# A nanobody against a Fels-1 prophage-like protein

The surface this nanobody covers on the Fels-1 prophage-like protein from Photobacterium runs from a helical patch, across neighboring strands, to loops rich in polar and acidic residues. The binder's CDR3 loop lies over the helical patch and strands, while CDR1 and CDR2 mostly meet the loops. All structures and binding effects here come from computation, not experiment.

The target sequence, which may be one domain of the protein: MALFVGFGWVQATPELGGSVYSPDKGVICDKVSGFCVDQYGISMGFTKEFLGQDAETKLMEKINQAGTEKFDAARYTFSNSVYCDSEQRTCFEDYDSDNLASDYIQILFPE

The starting nanobody, 126 residues long: EVQLVESGGGLVQPGGSLRLSCAASGRTLSFLFMAWYRQAPGKGRELVAGINPSGKTKYADSVKGRFTISRDNAKNTLYLQMNSLRPEDTAVYYCAAGDFAGFGPNPYDEDDMQYWGQGTLVTVSS

This is the structural model for those sequences.
């Protein structure tokens, strides 16, 4: 039983690098790129929830400009260059690196 | 609209140094992926160095240890410090920037760069 006397609940968020953080279980957001992801990839709903309506509007504009041939919600790169593929359930420190981004994998793909 | 203007190119002897500058106007550069590309005569354009919004850098193998990319967000300017220059570094150098959407793996794909400078010539010759 947690003892709360005049406190709110405090949750530590692991450092993921730069503007990238985890605001909730199974979610990673990037303030610079302007999107949030879950285990399935880029999420419009979580982007609005954690980064706000302006971020969601800008993300929709980027998706519309990119078109269906370039946009893939399941394969994406954060502003710190960490690359994730939600279909393969893995992340790398860079798109051409063999080094796993283990903290990202643990958050997005815990099983 | 973003305009990019390179400067600092010129003729230099092997082993010499040059610093290229890329001044941007129209937008701040702080949220963009930025890079230097070069094109030698008769060759395709190739990535030389890149810098992401968080400041992480990437270099072509041929320039690692000799070239340094950096960015001054207050001056809205990208730099390429080129040391230990060799004749094979002779090329037109281009500054590029992209409003990278995060979609897909390679932010430095030439096709994803939206803004390009006109280029500055670097000649390394005895």

Numbering is sequential along each chain and follows no antibody scheme. Each design makes one binder mutation in the current lead and is compared with it. The starting nanobody is the first lead, and only improvements are carried forward.

## Along CDR3

The first design makes N106V in CDR3, where the asparagine rests against target Y95 and hydrogen-bonds to it. The modelled interaction gets weaker. The variant cannot be placed reliably on the target, so its contacts are unknown, though valine's side chain cannot supply that hydrogen bond.

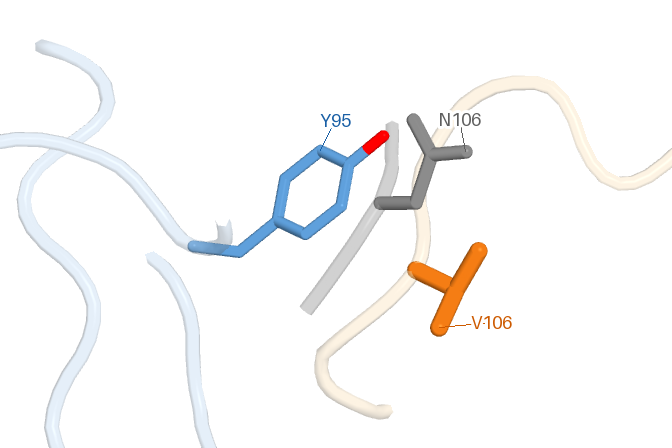
N106V beside target Y95, with the old side chain gray, the new one orange and target residues blue. Here and below, any dashes link polar atoms that lie close in one sampled model; a bond that most other predictions lack is treated as absent in the text.

Binder F103 nestles among target I42, L59, K62, I63, A66 and F71. Changing it to isoleucine, F103I, is predicted to be damaging. The isoleucine only grazes target R75, binder G104 loses its hydrogen bonds to target R75 and T77, and binder N52 no longer rests on target N80. A shorter, branched side chain probably cannot fill this largely nonpolar pocket.

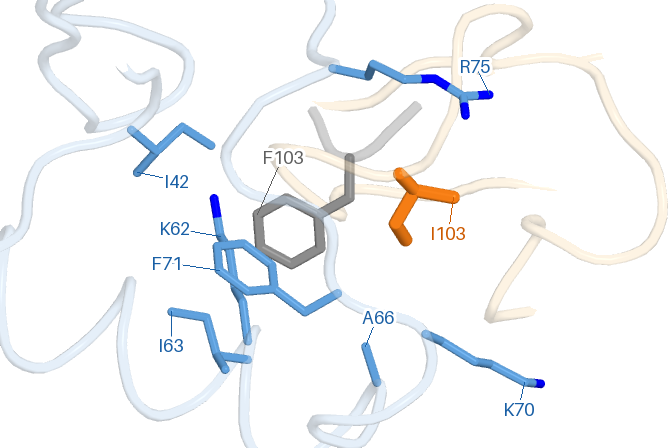
F103I among target I42, K62, I63, A66, F71 and R75.

D99F puts an aromatic ring in place of a CDR3 aspartate that only brushes target K62. The modelled interface deteriorates sharply, and no dependable binding arrangement emerges. Losing a negative charge near the lysine may matter, but so light a contact hardly explains the size of the effect.

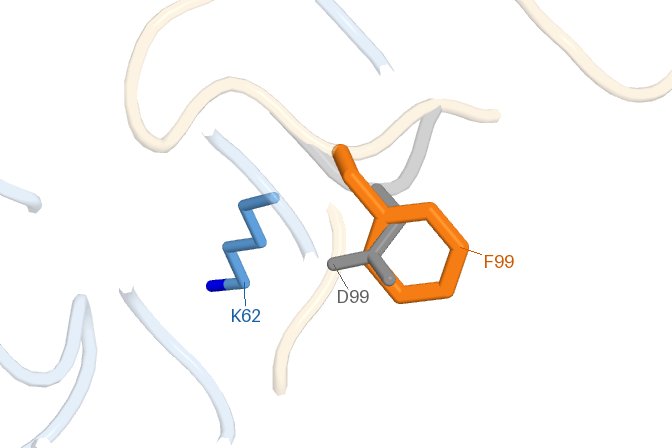
D99F near target K62, with the variant laid onto the earlier design's pose.

## CDR2 and the polar loops

In CDR2, N52 leans on target N80 and hydrogen-bonds to target S81. With N52D, the modelled interaction gets much stronger, and this design becomes the current lead. Aspartate keeps the same partners, while binder P107 loses contact with target Y95. The contacts leave the gain unexplained, although a charged carboxylate may accept the serine's hydrogen bond better than an amide does.

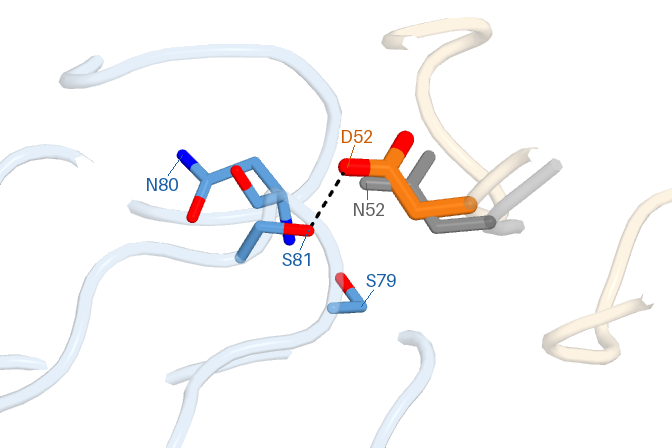
N52D beside target S79, N80 and S81.

S54T adds a methyl group to a CDR2 serine lying against target N80. The mutation is predicted to be harmful. Threonine still touches N80, so the contacts offer no clear cause. Its branched shape may suit this part of the loop less well.

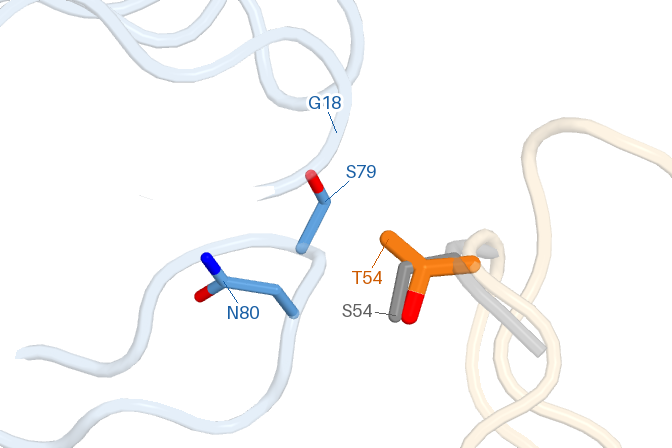
S54T with target G18, S79 and N80.

Binder K56, also in CDR2, hydrogen-bonds to the backbone of target E93. Under K56L, the modelled interface deteriorates badly. Leucine merely skims target N80 and S81, and the hydrogen bond is gone. A nonpolar side chain seems a poor match for this polar, acidic edge.

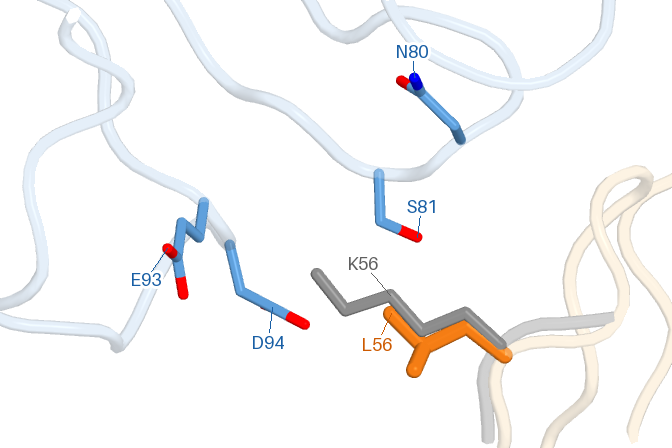
K56L with target N80, S81, E93 and D94.

## Around the rim

F100R changes a CDR3 phenylalanine that has no consistent target contact in the current lead. It is predicted to be tolerated, with no real gain, so phenylalanine stays. Arginine makes only glancing contact with target K62 and Q65, suggesting that neither large side chain contributes much in this background.

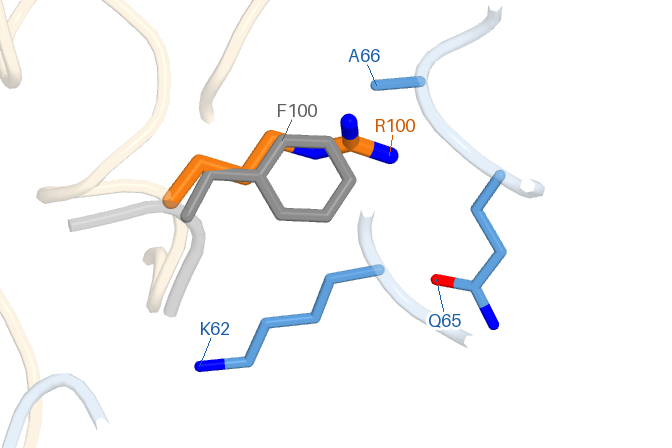
F100R near target K62, Q65 and A66.

Further along CDR3, P105 sits against target Y83 and Y95 while its backbone hydrogen-bonds to target T77. P105G leaves the modelled interaction about as strong as before and is not kept. Glycine retains the backbone bond but gives up the tyrosine contacts, and binder G104 loses its own bond to T77. The proline ring appears dispensable here.

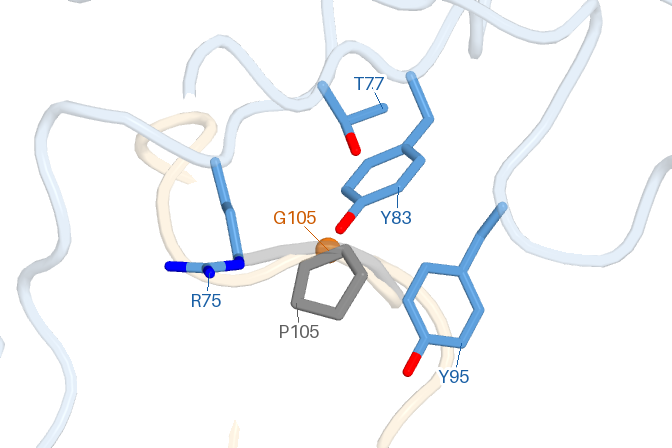
P105G with target R75, T77, Y83 and Y95.

Back in CDR2, K56R preserves the positive charge of the lysine that bonds to the backbone of target E93. The modelled interaction gets weaker. Yet arginine hydrogen-bonds to the backbones of target N80 and E93 and forms a salt bridge with target D94. These contacts do not explain the loss, and they show that a busier interface need not be a better one.

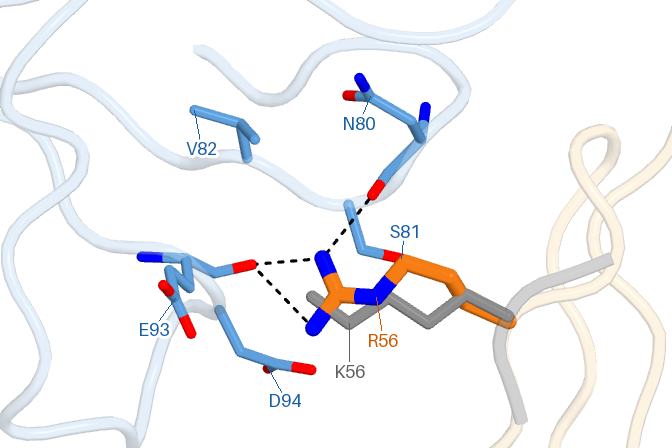
K56R with target N80, S81, V82, E93 and D94.

In CDR1, F31 lies on target V32. Exchanging the ring for a flexible chain, F31M, is predicted to be harmless, and the current lead is unchanged. Methionine covers the same valine, so this contact probably needs nonpolar bulk without requiring an aromatic ring.

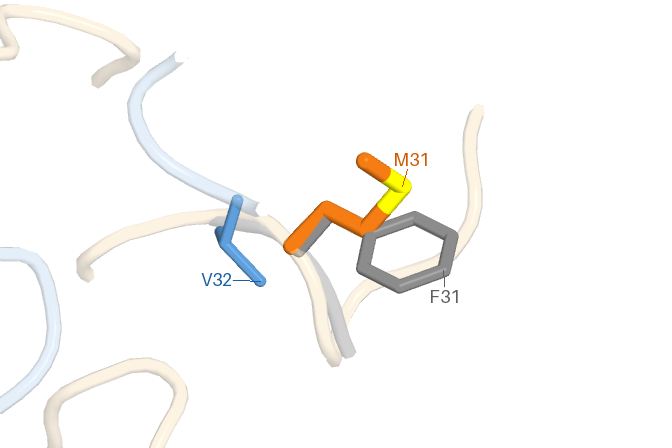
F31M against target V32.

## CDR3 and the helical patch

F103N places a small polar residue where the binder's phenylalanine now touches target K62, I63 and F71. The modelled interface deteriorates. Asparagine keeps the F71 contact and hydrogen-bonds to the backbone of target D72, but that apparently does not make up for leaving the helix uncovered.

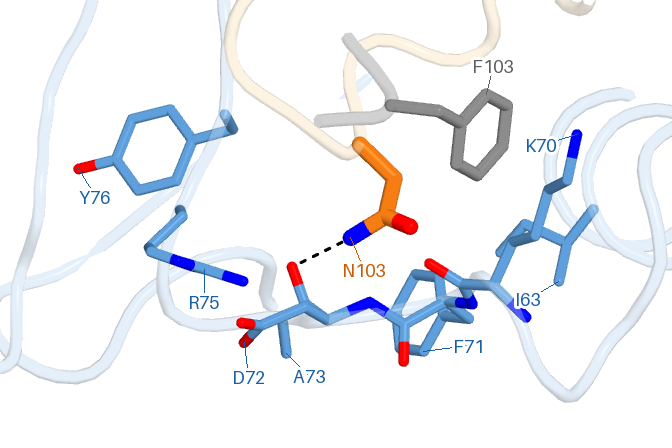
F103N among target I63, K70, F71, D72 and R75.

Late in CDR3, D112 has no lasting contact with the target. D112Y is predicted to be advantageous and joins N52D in the current lead. Tyrosine lies against target K70 and hydrogen-bonds to its backbone.

Other contacts shift too. Binder F100 meets target Q65, binder F103 forms a backbone-to-backbone hydrogen bond with target D72, and the backbone of binder D111 bonds to target K70. Binder G104 loses its bond to target R75. The tyrosine may provide an anchor that settles CDR3 against the helical patch.

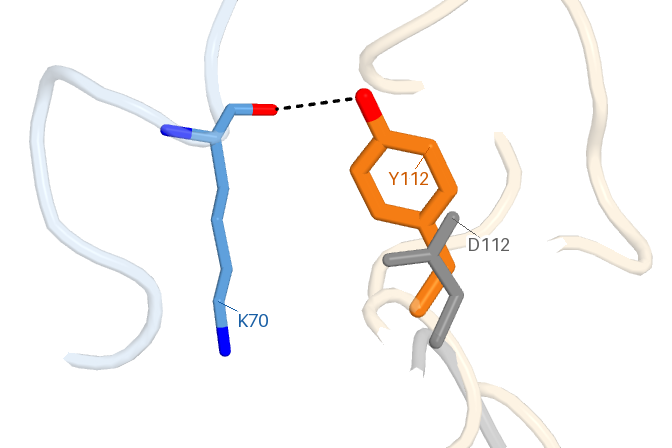
D112Y beside target K70.

Binder F103 now contacts target L59, K62, I63, A66 and F71, alongside its backbone bond to target D72. When F103E introduces a negative charge, the modelled interaction gets weaker. Glutamate holds on to F71 alone. Binder F100 moves from target Q65 and A66 to S33 and T77, and binder G102 loses its backbone bond to T77. A carboxylate is probably costly to bury here, even with a lysine nearby.

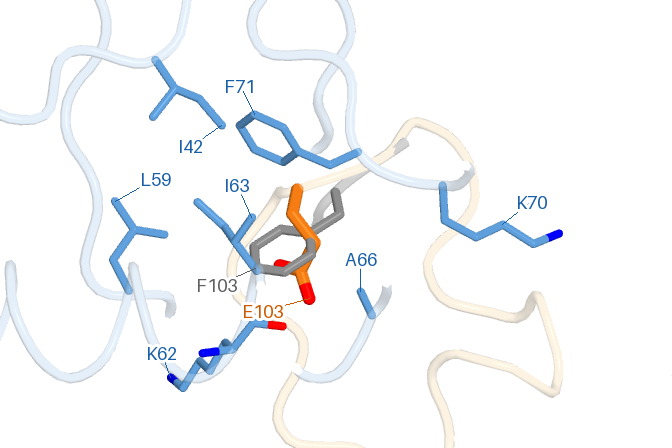
F103E among target I42, L59, K62, I63, A66 and F71.

D99Y replaces the CDR3 aspartate at the fringe of target K62. This design is predicted to be damaging. Tyrosine finds no stable partner, binder F100 slips from target Q65 and A66 to T77, and binder F103 loses its bond to target D72, though other contacts form. Together with D99F, this suggests that a small acidic residue supports the loop's position better than an aromatic one.

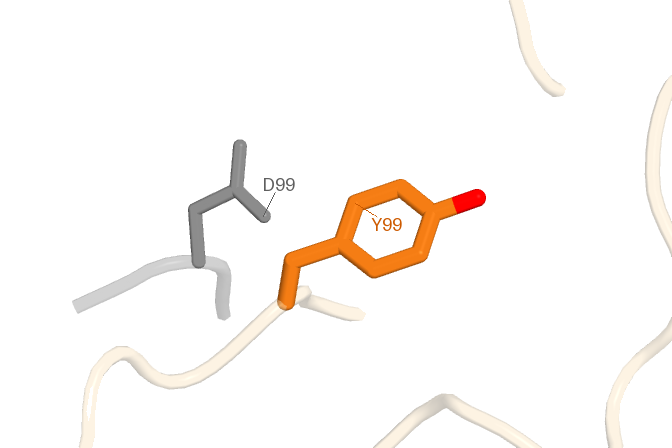
D99Y, with no target residue close enough to be drawn.

## The strands and their adjoining loops

N106M alters the CDR3 asparagine that rests on target Y95. The mutation is predicted to be very harmful. Methionine scarcely reaches the tyrosine, and neighboring binder P105 loses its backbone hydrogen bond to target T77. Since valine also fares poorly, a compact polar residue may be what keeps this stretch seated.

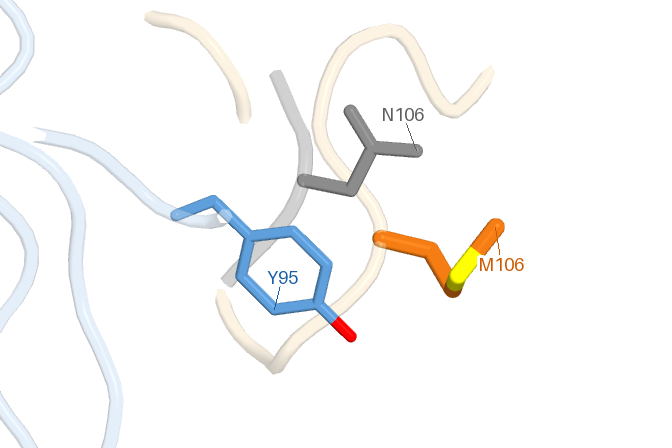
N106M beside target Y95.

D52S shortens and neutralizes the CDR2 aspartate that contacts target N80 and hydrogen-bonds to target S81. The modelled interface deteriorates. Serine makes only faint contact with target S79, N80 and S81, and is probably too short to preserve the hydrogen bond that both asparagine and aspartate make.

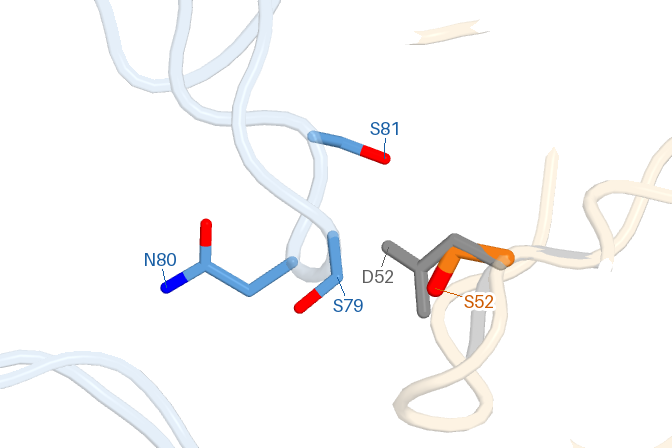
D52S beside target S79, N80 and S81.

In the current lead, CDR3's P105 touches target R75 and Y83, with a backbone bond to target T77. With P105N, the modelled interaction gets weaker. Asparagine keeps that bond and contacts target Y83 and Y95, but binder F100 trades target Q65 and A66 for T77, and binder F103 loses its bond to target D72. Because glycine was tolerated in an earlier lead, this rearrangement is a likelier cause than the missing ring.

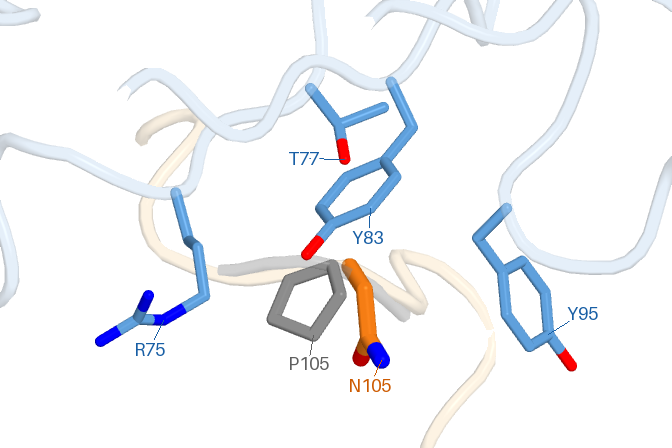
P105N with target R75, T77, Y83 and Y95.

## The start of CDR3

F100G removes a binder ring that now lies along target K62, Q65 and A66. The modelled interface deteriorates severely. Glycine makes no persistent contact, and the backbone bonds from binder F103 to target D72 and from binder D111 to target K70 disappear. A large side chain seems to brace the loop. Arginine, also large, was tolerated here, although that was before D112Y, when F100 had no firm contact to lose.

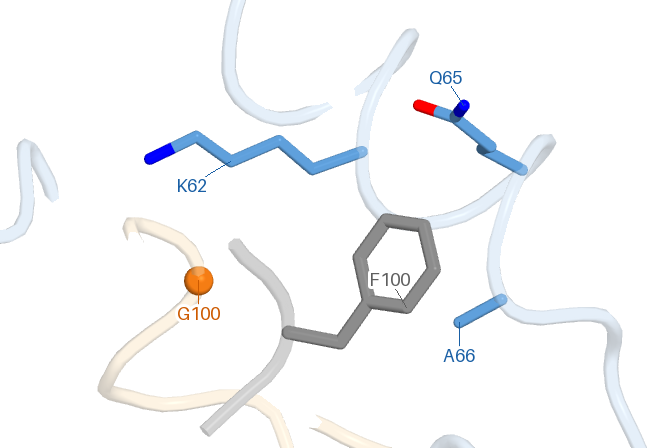
F100G near target K62, Q65 and A66.

Next door, A101G removes the methyl group of a binder alanine that lightly brushes target T77. The mutation is predicted to be helpful and is kept. Glycine touches T77 just as lightly, and binder K58 loses its salt bridge to target D94, so the contacts do not account for the gain. Extra backbone freedom may let the flanking phenylalanines settle with less strain.

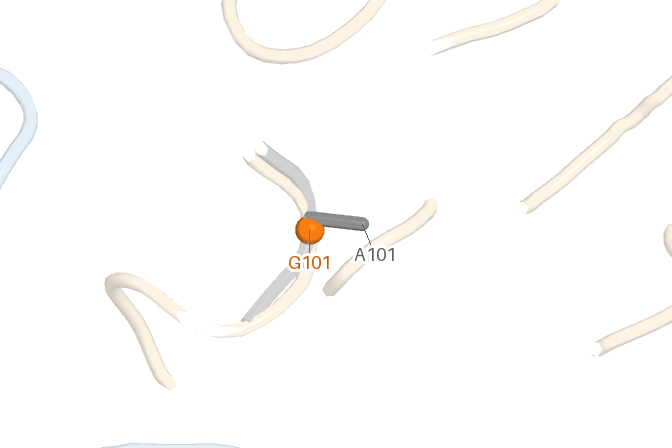
A101G, with no target residue near enough to be shown.

## The whole interface

The best design of the series combines N52D, A101G and D112Y. Its modelled interaction is much stronger than that of the starting nanobody, and its interface is predicted with confidence.

Its sequence: EVQLVESGGGLVQPGGSLRLSCAASGRTLSFLFMAWYRQAPGKGRELVAGIDPSGKTKYADSVKGRFTISRDNAKNTLYLQMNSLRPEDTAVYYCAAGDFGGFGPNPYDEDYMQYWGQGTLVTVSS

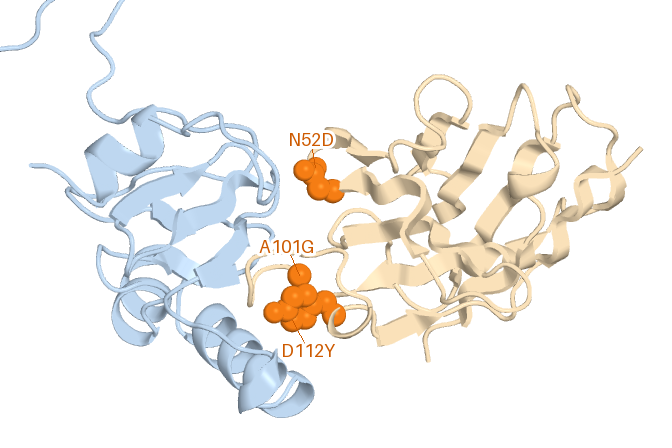
The final complex, with the target pale blue, the binder pale orange and the side chains that differ from the start as orange spheres.

At the target's helical patch, the predictions favor large aromatic side chains from CDR3: F103 in the pocket formed by target L59, K62, I63, A66 and F71, F100 along the helix, and Y112 against target K70. They favor small residues in support, with aspartate at binder position 99, glycine at 101 and asparagine at 106 beside target Y95. The backbone of binder G102, G104 and P105 ties the loop to target T77.

On the polar side, the predictions favor aspartate at binder position 52 for target S81, serine at 54 beside target N80, and lysine at 56 reaching target E93 and D94. Either phenylalanine or methionine at binder position 31 can cover target V32.

The binder changes predicted to be worth avoiding are smaller or polar residues at 103, aromatics at 99, glycine at 100, asparagine at 105 and nonpolar replacements at 106. In CDR2, serine at 52 and leucine at 56 are disfavored, and even the conservative swaps S54T and K56R weaken the modelled interaction.